Mutating a minibinder against a TtsA-like glycoside hydrolase

The target is a TtsA-like glycoside hydrolase family 108 domain-containing protein from Sphingobacteriaceae.

Target sequence, possibly a single domain: MAEKITGINEGGYANNPSDKGGETFAGIARNFWPKWTGWKHIDRYKSDHKKAKESGKTKLSLAAWVNASAKVSTEPVRDLIVLFYKENFWIINKLDQINDQQLANSIYDFGVNSGKGRAVQFLEQLFGVKKDGIMDPEVIRLANNSNPEETLKKYNAAREASYRSWAVGDQAQFLKSWLSRLKPYKK

Starting minibinder sequence: MITLDDLQSFYMRMYSFRMAYAAAASSGDKSLSKKERKRYRKRMKSMERAFDRLYQRYQEQQS

The predicted pose of the binder on its target:
């Protein structure tokens, strides 16, 4: 459900030594989320790959092996990815209490790629209230009492301005991927 | 005070930027020019340096 909004959770396994996040899977960096329960399954896939490679049973890279292993229908990792994003970017900001589904989805998506606190600060700025990045009852009430179409338009305009601030040169070509994130959520 | 959430948020922003660049660079008729790719790499390096400074400050708080 929420995982289909961002697309970021579809990333594969990587372990680039220069990446301060360390091992990553589906956008989850081990150095920053070491307690994510999916890591025990990733570690098992890595162990299986080592055995298969040593016995000559596979020519797949570690990343290709882990990605394929995680997609097996009986493996729990996809469900654990869903739970990770839900807990860290949806539940923490109390998005179940936001009446407009499109606004909740937009806040969630912005939280994933720009920070859970920053996503709330952008909403707080629209209503001219304290920008502490905490989804408190006042912010929820303001959002739910506002015109949802107008609030969503303003929120997404603020997101677009943020994405454009990252661009260099001809922005249209750089921005296509980021701007596609402003699409409405599909069930 | 630098929190783990600050590091996580910055990292996700960098990851999102890398994903957007990769998508734009692989576009057929709309792929980035050589000049645009150089500008993107410079921006990415600047972000990485800013992250490294933030990460170092976080580590100093933990030790």
């Amino acid at each position: 459900m929420a995982e289909k909004i961002t697309g970021i959770n579809e990333g594969g396994y990587a372990n680039n030594p220069s990446d301060k996040g360390g091992e990553t899977f589906a956008g989850i960096a081990r150095n920053f989320w070491p307690k994510w329960t999916g890591w025990k399954h990733i570690d098992r896939y890595k162990s299986d790959h080592k055995k298969a490679k040593e016995s000559g049973k596979t020519k797949l890279s570690l990343a290709a092996w882990v990605n394929a292993s995680a997609k097996v229908s009986t493996e729990p990792v996809r469900d654990l990815i869903v739970l990770f994003y839900k807990e860290n970017f949806w539940i923490i900001n109390k998005l179940d209490q936001i009446n407009d589904q499109q606004l909740a989805n937009s806040i969630y998506d912005f939280g994933v790629n720009s920070g859970k606190g920053r996503a709330v600060q952008f909403l707080e700025q629209l209503f001219g209230v304290k920008k502490d990045g905490i989804m408190d009852p006042e912010v929820i009430r303001l959002a739910n009492n506002s015109n949802p179409e107008e609030t969503l338009k303003k929120y997404n305009a603020a997101r677009e301005a943020s994405y454009r601030s990252w661009a260099v040169g001809d922005q249209a070509q750089f921005l296509k991927s980021w701007l596609s994130r402003l699409k409405p959520y599909k069930k | 005070m630098i929190t783990l959430d600050d590091l996580q948020s910055f990292y996700m922003r960098m990851y999102s930027f890398r994903m957007a660049y990769a998508a734009a660079a692989s576009s057929g008729d709309k792929s980035l020019s050589k000049k645009e790719r150089k500008r993107y790499r410079k921006r990415m390096k600047s972000m990485e340096r800013a992250f490294d400074r933030l990460y170092q400050r976080y580590q100093e708080q933990q030790s």

Every structure and binding outcome here is a prediction from a modeled interface, not a measurement.

1. How does R13N, in the binder's first helix, compare with the starting design? Prediction: The mutation is deleterious. Binder R13 hydrogen-bonds to the backbone of target S114 and lies against W166, despite the nearby positive charge of target R118. With the much shorter asparagine, no reliable binding pose emerges, which suggests that arginine's reach outweighs any repulsion. The starting design remains the incumbent, the best design so far.

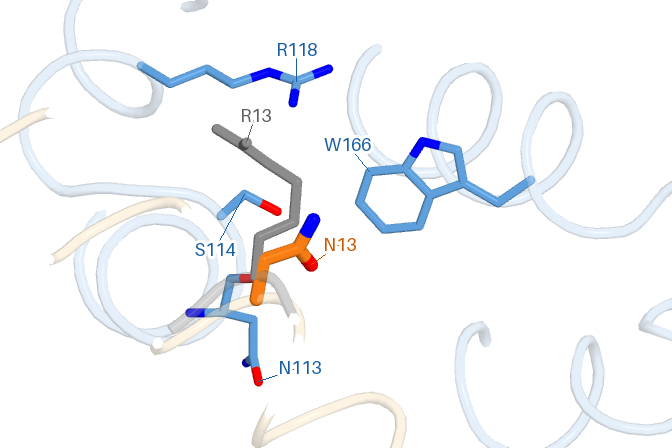
R13N, with the old side chain in gray, the new one in orange, and target N113, S114, R118 and W166 in blue. The close-ups each come from a single predicted structure, whose polar contacts are dashed; the text counts only contacts that most of the models share.

2. What does E36Q+F51L, in the binder's second helix, do? Prediction: Binding is essentially unchanged. Binder E36 only grazes target Q173, whereas Q36 hydrogen-bonds to the backbone of D170. Binder L51 keeps the phenylalanine's contact with target F32 but loses K20. Elsewhere, binder S16 gains a hydrogen bond to target W178, and binder D52 a salt bridge to K20. The added polar contacts bring no clear net benefit, and the incumbent stays.

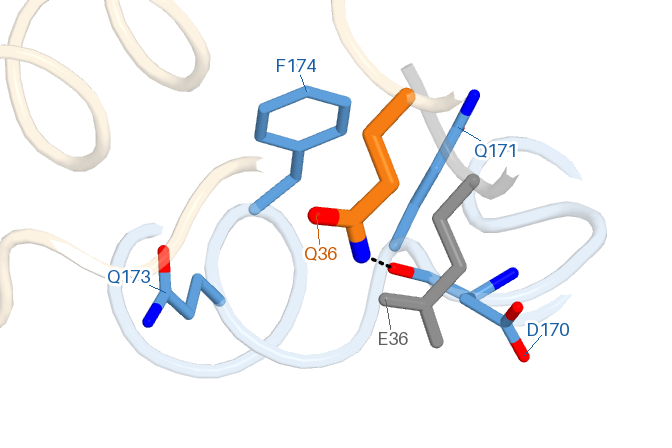
E36Q, shown with target D170, Q171, Q173 and F174.

3. What follows from Y11H in the first helix? Prediction: Affinity rises. Histidine preserves the tyrosine's hydrogen bond to target D19 and its packing with G21 and F32, while trading A29 for T24. The pose shifts: binder D5 gains contacts with target G115 and the G117 backbone, and binder S9 meets S114, although binder Q8, F17 and A20 each lose an interaction. The smaller polar ring may let the helix settle better against these target loops. This mutant becomes the incumbent.

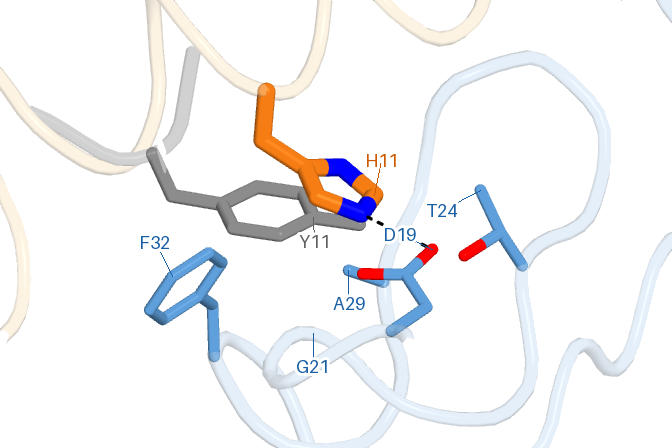
Y11H among target D19, G21, T24, A29 and F32.

4. How does Q8V, also in the first helix, fare? Prediction: It is neutral. Valine rests against target F32 and W33 just as glutamine does, so this aromatic patch seems to accept a small hydrophobic side chain too. Binder Y15 loses its contact with target I8 and its hydrogen bond to the G11 backbone. The incumbent keeps Q8.

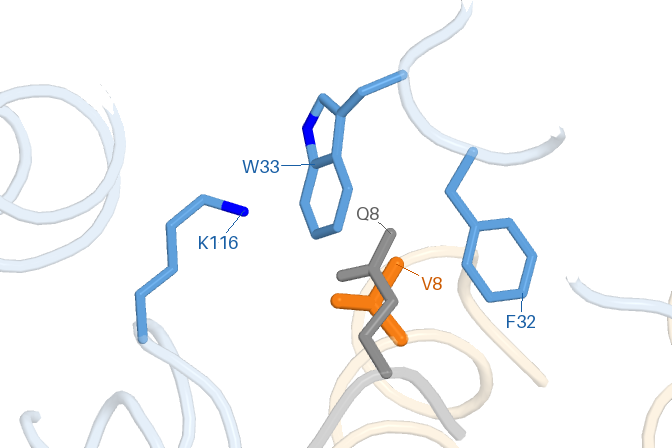
Q8V beside target F32, W33 and K116.

5. What is the effect of M12V+R53K, one mutation in each helix? Prediction: Binding is reduced. Binder M12 reaches a hydrophobic cluster of target W33, F84, Y85, F89 and V112, while V12 touches only I8. Binder Y15 and M19 also lose interactions with target G11. Neither residue at binder position 53 has a lasting target contact, so the likelier cause is that valine is too short for the cluster, though the pair does not isolate it. Neither mutation is kept.

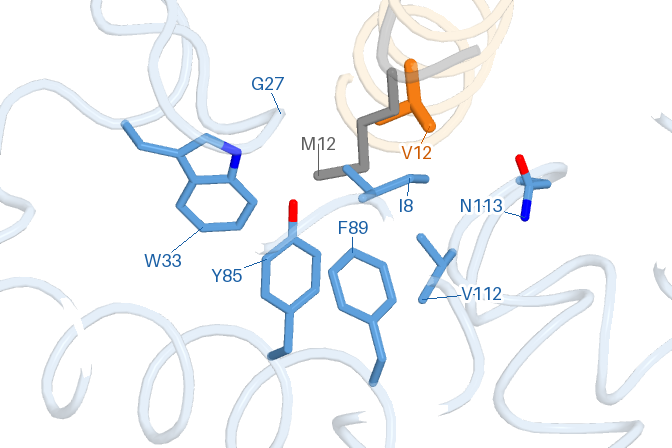
M12V with target residues including I8, W33, Y85, F89 and V112.

6. What happens with S16Q+A20R, a turn apart on the first helix? Prediction: Binding is improved. Binder S16 only brushes target I8, but the longer Q16 hydrogen-bonds to N113. Binder R20 just reaches target S177, where alanine has no stable partner. The extra reach may outweigh the loss of binder Y15's contacts with target I8 and G11 and of binder R18's salt bridge to D19. Neither mutation can be credited alone, and both enter the incumbent.

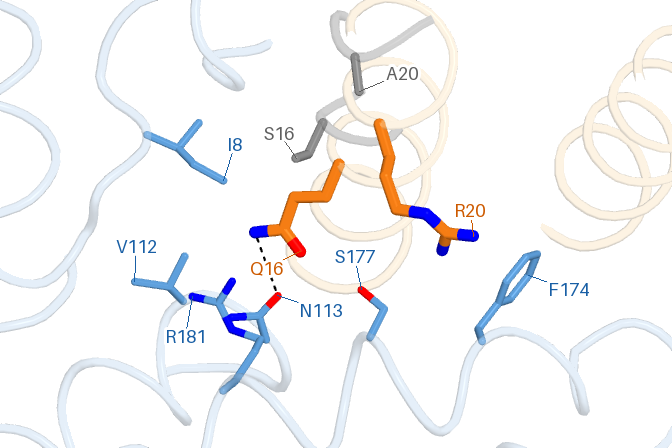
S16Q+A20R with target I8, V112, N113, F174, S177 and R181.

7. Where does R39K+Y55N, in the second helix, leave the design? Prediction: Affinity is lower. Binder position 39 makes no persistent target contact as arginine or lysine. Binder Y55 lies against target K20, which N55 scarcely reaches, and binder R43 also loses contact with target Q173. An aromatic ring offers a broad surface for lysine's hydrocarbon chain, so its removal is a plausible cause. The incumbent stands.

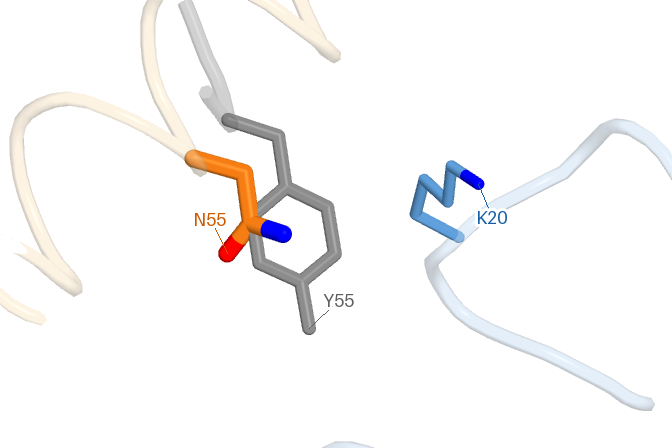
Y55N next to target K20.

8. What does F51L do on its own in the second helix? Prediction: It is beneficial. In the incumbent, binder F51 contacts target F32, whereas L51 contacts both F32 and K20. Binder Q8 and Y15 regain hydrogen bonds to the backbones of target F32 and G11, and binder H11 meets A29, while binder M12 loses target F89 and binder Y15 loses T24. Leucine may fit more easily between these target loops. The neutral result in mutant 2 could reflect either E36Q or the earlier background. F51L joins the incumbent.

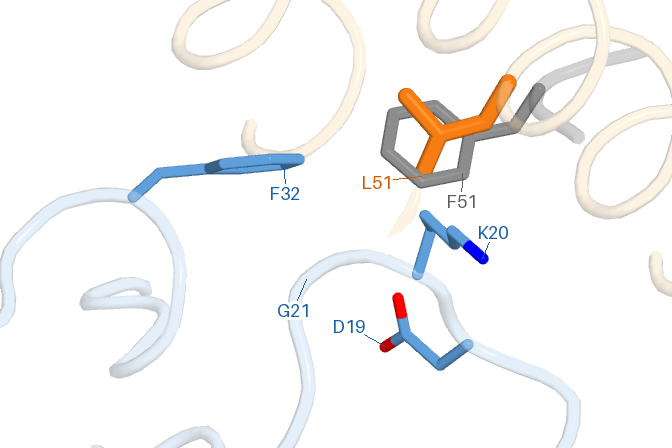
F51L with target D19, K20, G21 and F32.

9. How does the second-helix pair R39A+K42R compare? Prediction: Binding is about the same. Neither binder position engages the target steadily before or after mutation, which probably explains why removing one positive charge and exchanging another matters so little. The pair is not carried forward.

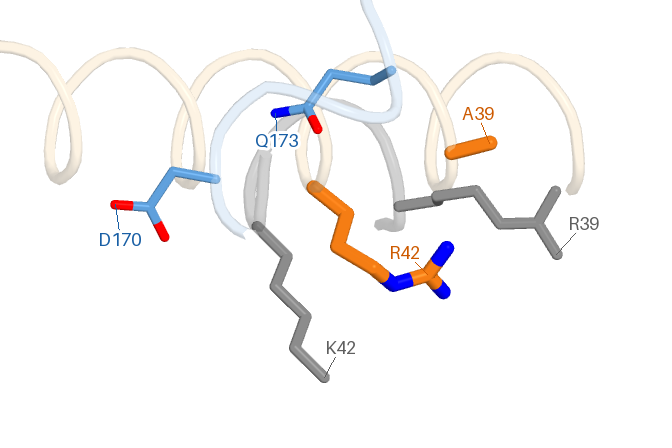
R39A+K42R, shown with target D170 and Q173.

10. What comes of G28K, in the loop between the binder's helices? Prediction: Affinity falls sharply. Neither glycine nor lysine holds a target contact here, so local contacts do not explain the drop. Elsewhere, binder Q8 loses its hydrogen bond and packing with target F32, and binder R13 its packing with N113, although binder Y15 and E48 gain interactions with target T24 and S18. Glycine may permit a turn that lysine strains, altering how the helices sit. The incumbent retains G28.

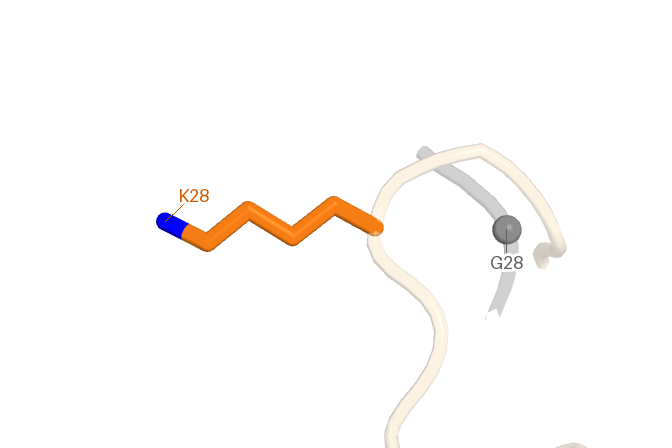
G28K, with the old binder overlaid on the new pose and no target residue near enough to draw.

11. What does Q16Y+F17W do in the first helix? Prediction: The pair is deleterious. Binder Y16 gives up glutamine's hydrogen bond to target N113 and instead bonds to and lies against R181. Binder W17 contacts target F174, as phenylalanine does. Binder M12 exchanges target G27 for F84 and F89, while binder Y15 and R18 lose hydrogen bonds to the backbones of target G11 and G12. The added bulk may displace the helix, but either mutation could be responsible. Both are dropped.

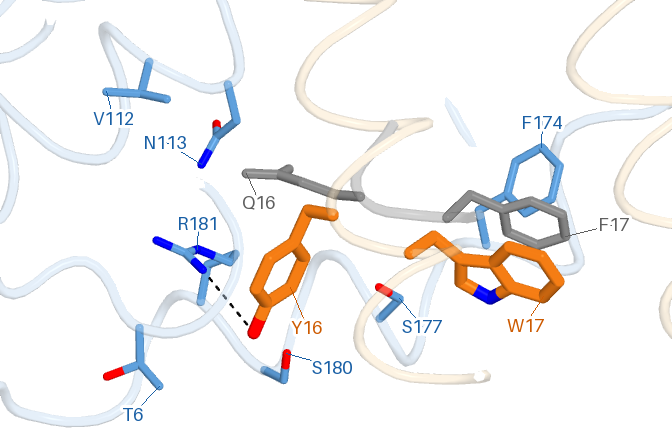
Q16Y+F17W with target residues including N113, F174, S177 and R181.

12. How does the charge reversal E48R, in the second helix, turn out? Prediction: It is neutral. Binder E48 hydrogen-bonds to target N16 and touches S18. Arginine loses that bond but stretches along N16, S18 and D19. The broader contact may compensate, and this target loop appears to tolerate either charge. E48 stays in the incumbent.

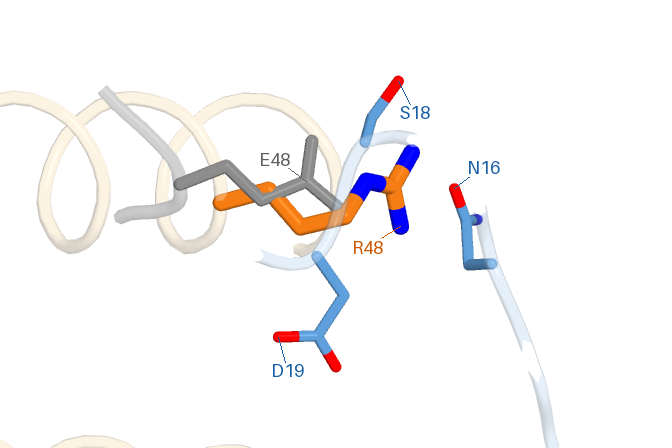
E48R alongside target N16, S18 and D19.

13. What is the result of D5E, early in the first helix? Prediction: Binding is effectively unchanged. Both acids touch target G115, hydrogen-bond to the backbones of K116 and G117, and form a salt bridge with K116. A carboxylate suits the exposed backbone amides at the start of this target helix, apparently at either side-chain length. Elsewhere, binder M12 and Y15 gain packing, while binder R18 and M19 lose contact with target G12. The incumbent keeps D5.

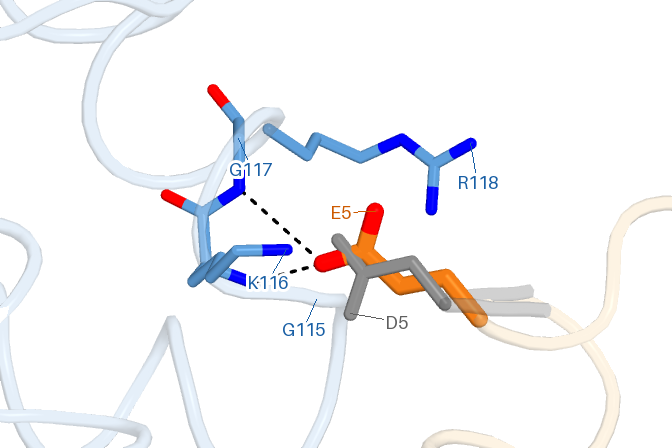
D5E with target G115, K116, G117 and R118.

14. How does the second-helix mutation Y55A fare? Prediction: Affinity falls. Binder Y55 spans target K20 and F32, while alanine reaches only K20. Binder E48 gains a hydrogen bond to target S18, and binder R18 loses one to the G12 backbone. Together with mutant 7, this suggests that small side chains cannot replace the ring's packing surface. The incumbent is retained.

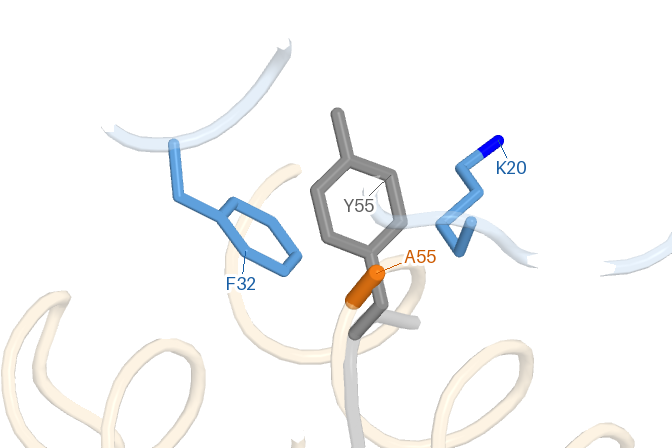
Y55A beside target K20 and F32.

15. What about D52A, in the same helix? Prediction: The mutation is neutral. Binder D52 only skims target K20 in the incumbent, so its charge probably contributes little, and alanine sits against that lysine instead. Binder Q8 loses packing with target F32, and binder R18 and M19 lose their contacts with G12, at no clear net cost. The mutation is not adopted.

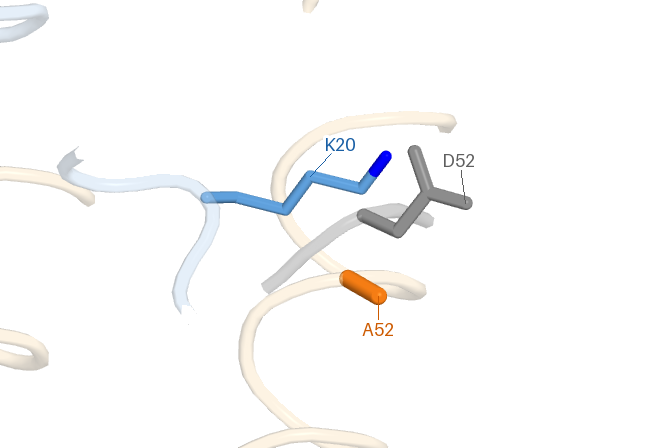
D52A next to target K20.

16. What does Y15F, in the first helix, do? Prediction: Binding is reduced. Phenylalanine keeps the ring's contacts with target A26 and G27, but lacks the hydroxyl that hydrogen-bonds to the backbone of G11. With the packing preserved, that missing bond is the likeliest explanation. Y15 remains in the incumbent.

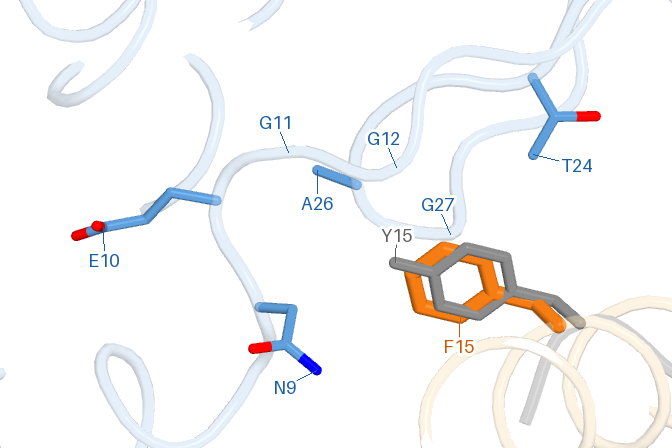
Y15F with target residues including G11, G12, T24, A26 and G27.

The best design overall is mutant 8, which carries Y11H+S16Q+A20R+F51L. Its predicted binding is far better than that of the starting design, and its interface is modeled with confidence.

Final sequence: MITLDDLQSFHMRMYQFRMRYAAAASSGDKSLSKKERKRYRKRMKSMERALDRLYQRYQEQQS

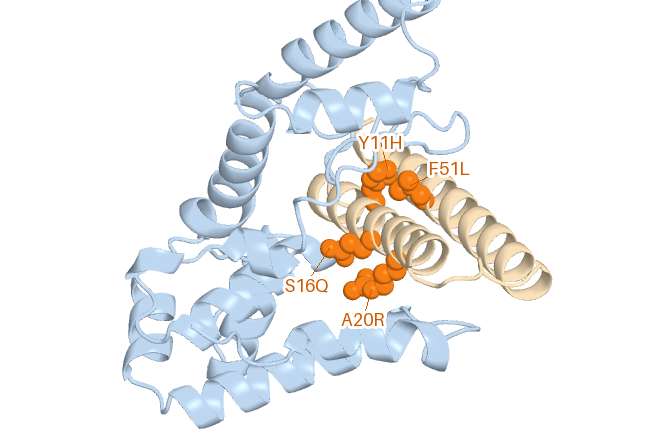
The whole final complex, with the target in pale blue, the binder in pale orange and the side chains that differ from the start as orange spheres.

What does this target want from a binder? The predictions favor a first helix that combines packing with well-placed hydrogen bonds, many of them to the target's backbone. Binder position 5 takes either acid against target K116 and G117. Histidine is preferred to tyrosine at 11, beside target D19, and a long hydrophobic methionine at 12 reaches target Y85 and V112. Arginine at 13 engages target N113 and W166, and tyrosine at 15 offers its hydroxyl to target G11. Binder Q16 and R20 are favored as a pair, facing target N113 and S177. On the second helix, leucine at 51 and tyrosine at 55 cover target K20 and F32.

The predictions tolerate the substitutions tried at binder positions 8, 48 and 52, as well as R39A+K42R. They disfavor shortening binder R13 or Y55, removing the hydroxyl of Y15, and especially replacing the loop's G28 with lysine. A short side chain at 12 and larger aromatics at 16 and 17 also look unfavorable, although that evidence comes only from paired mutations.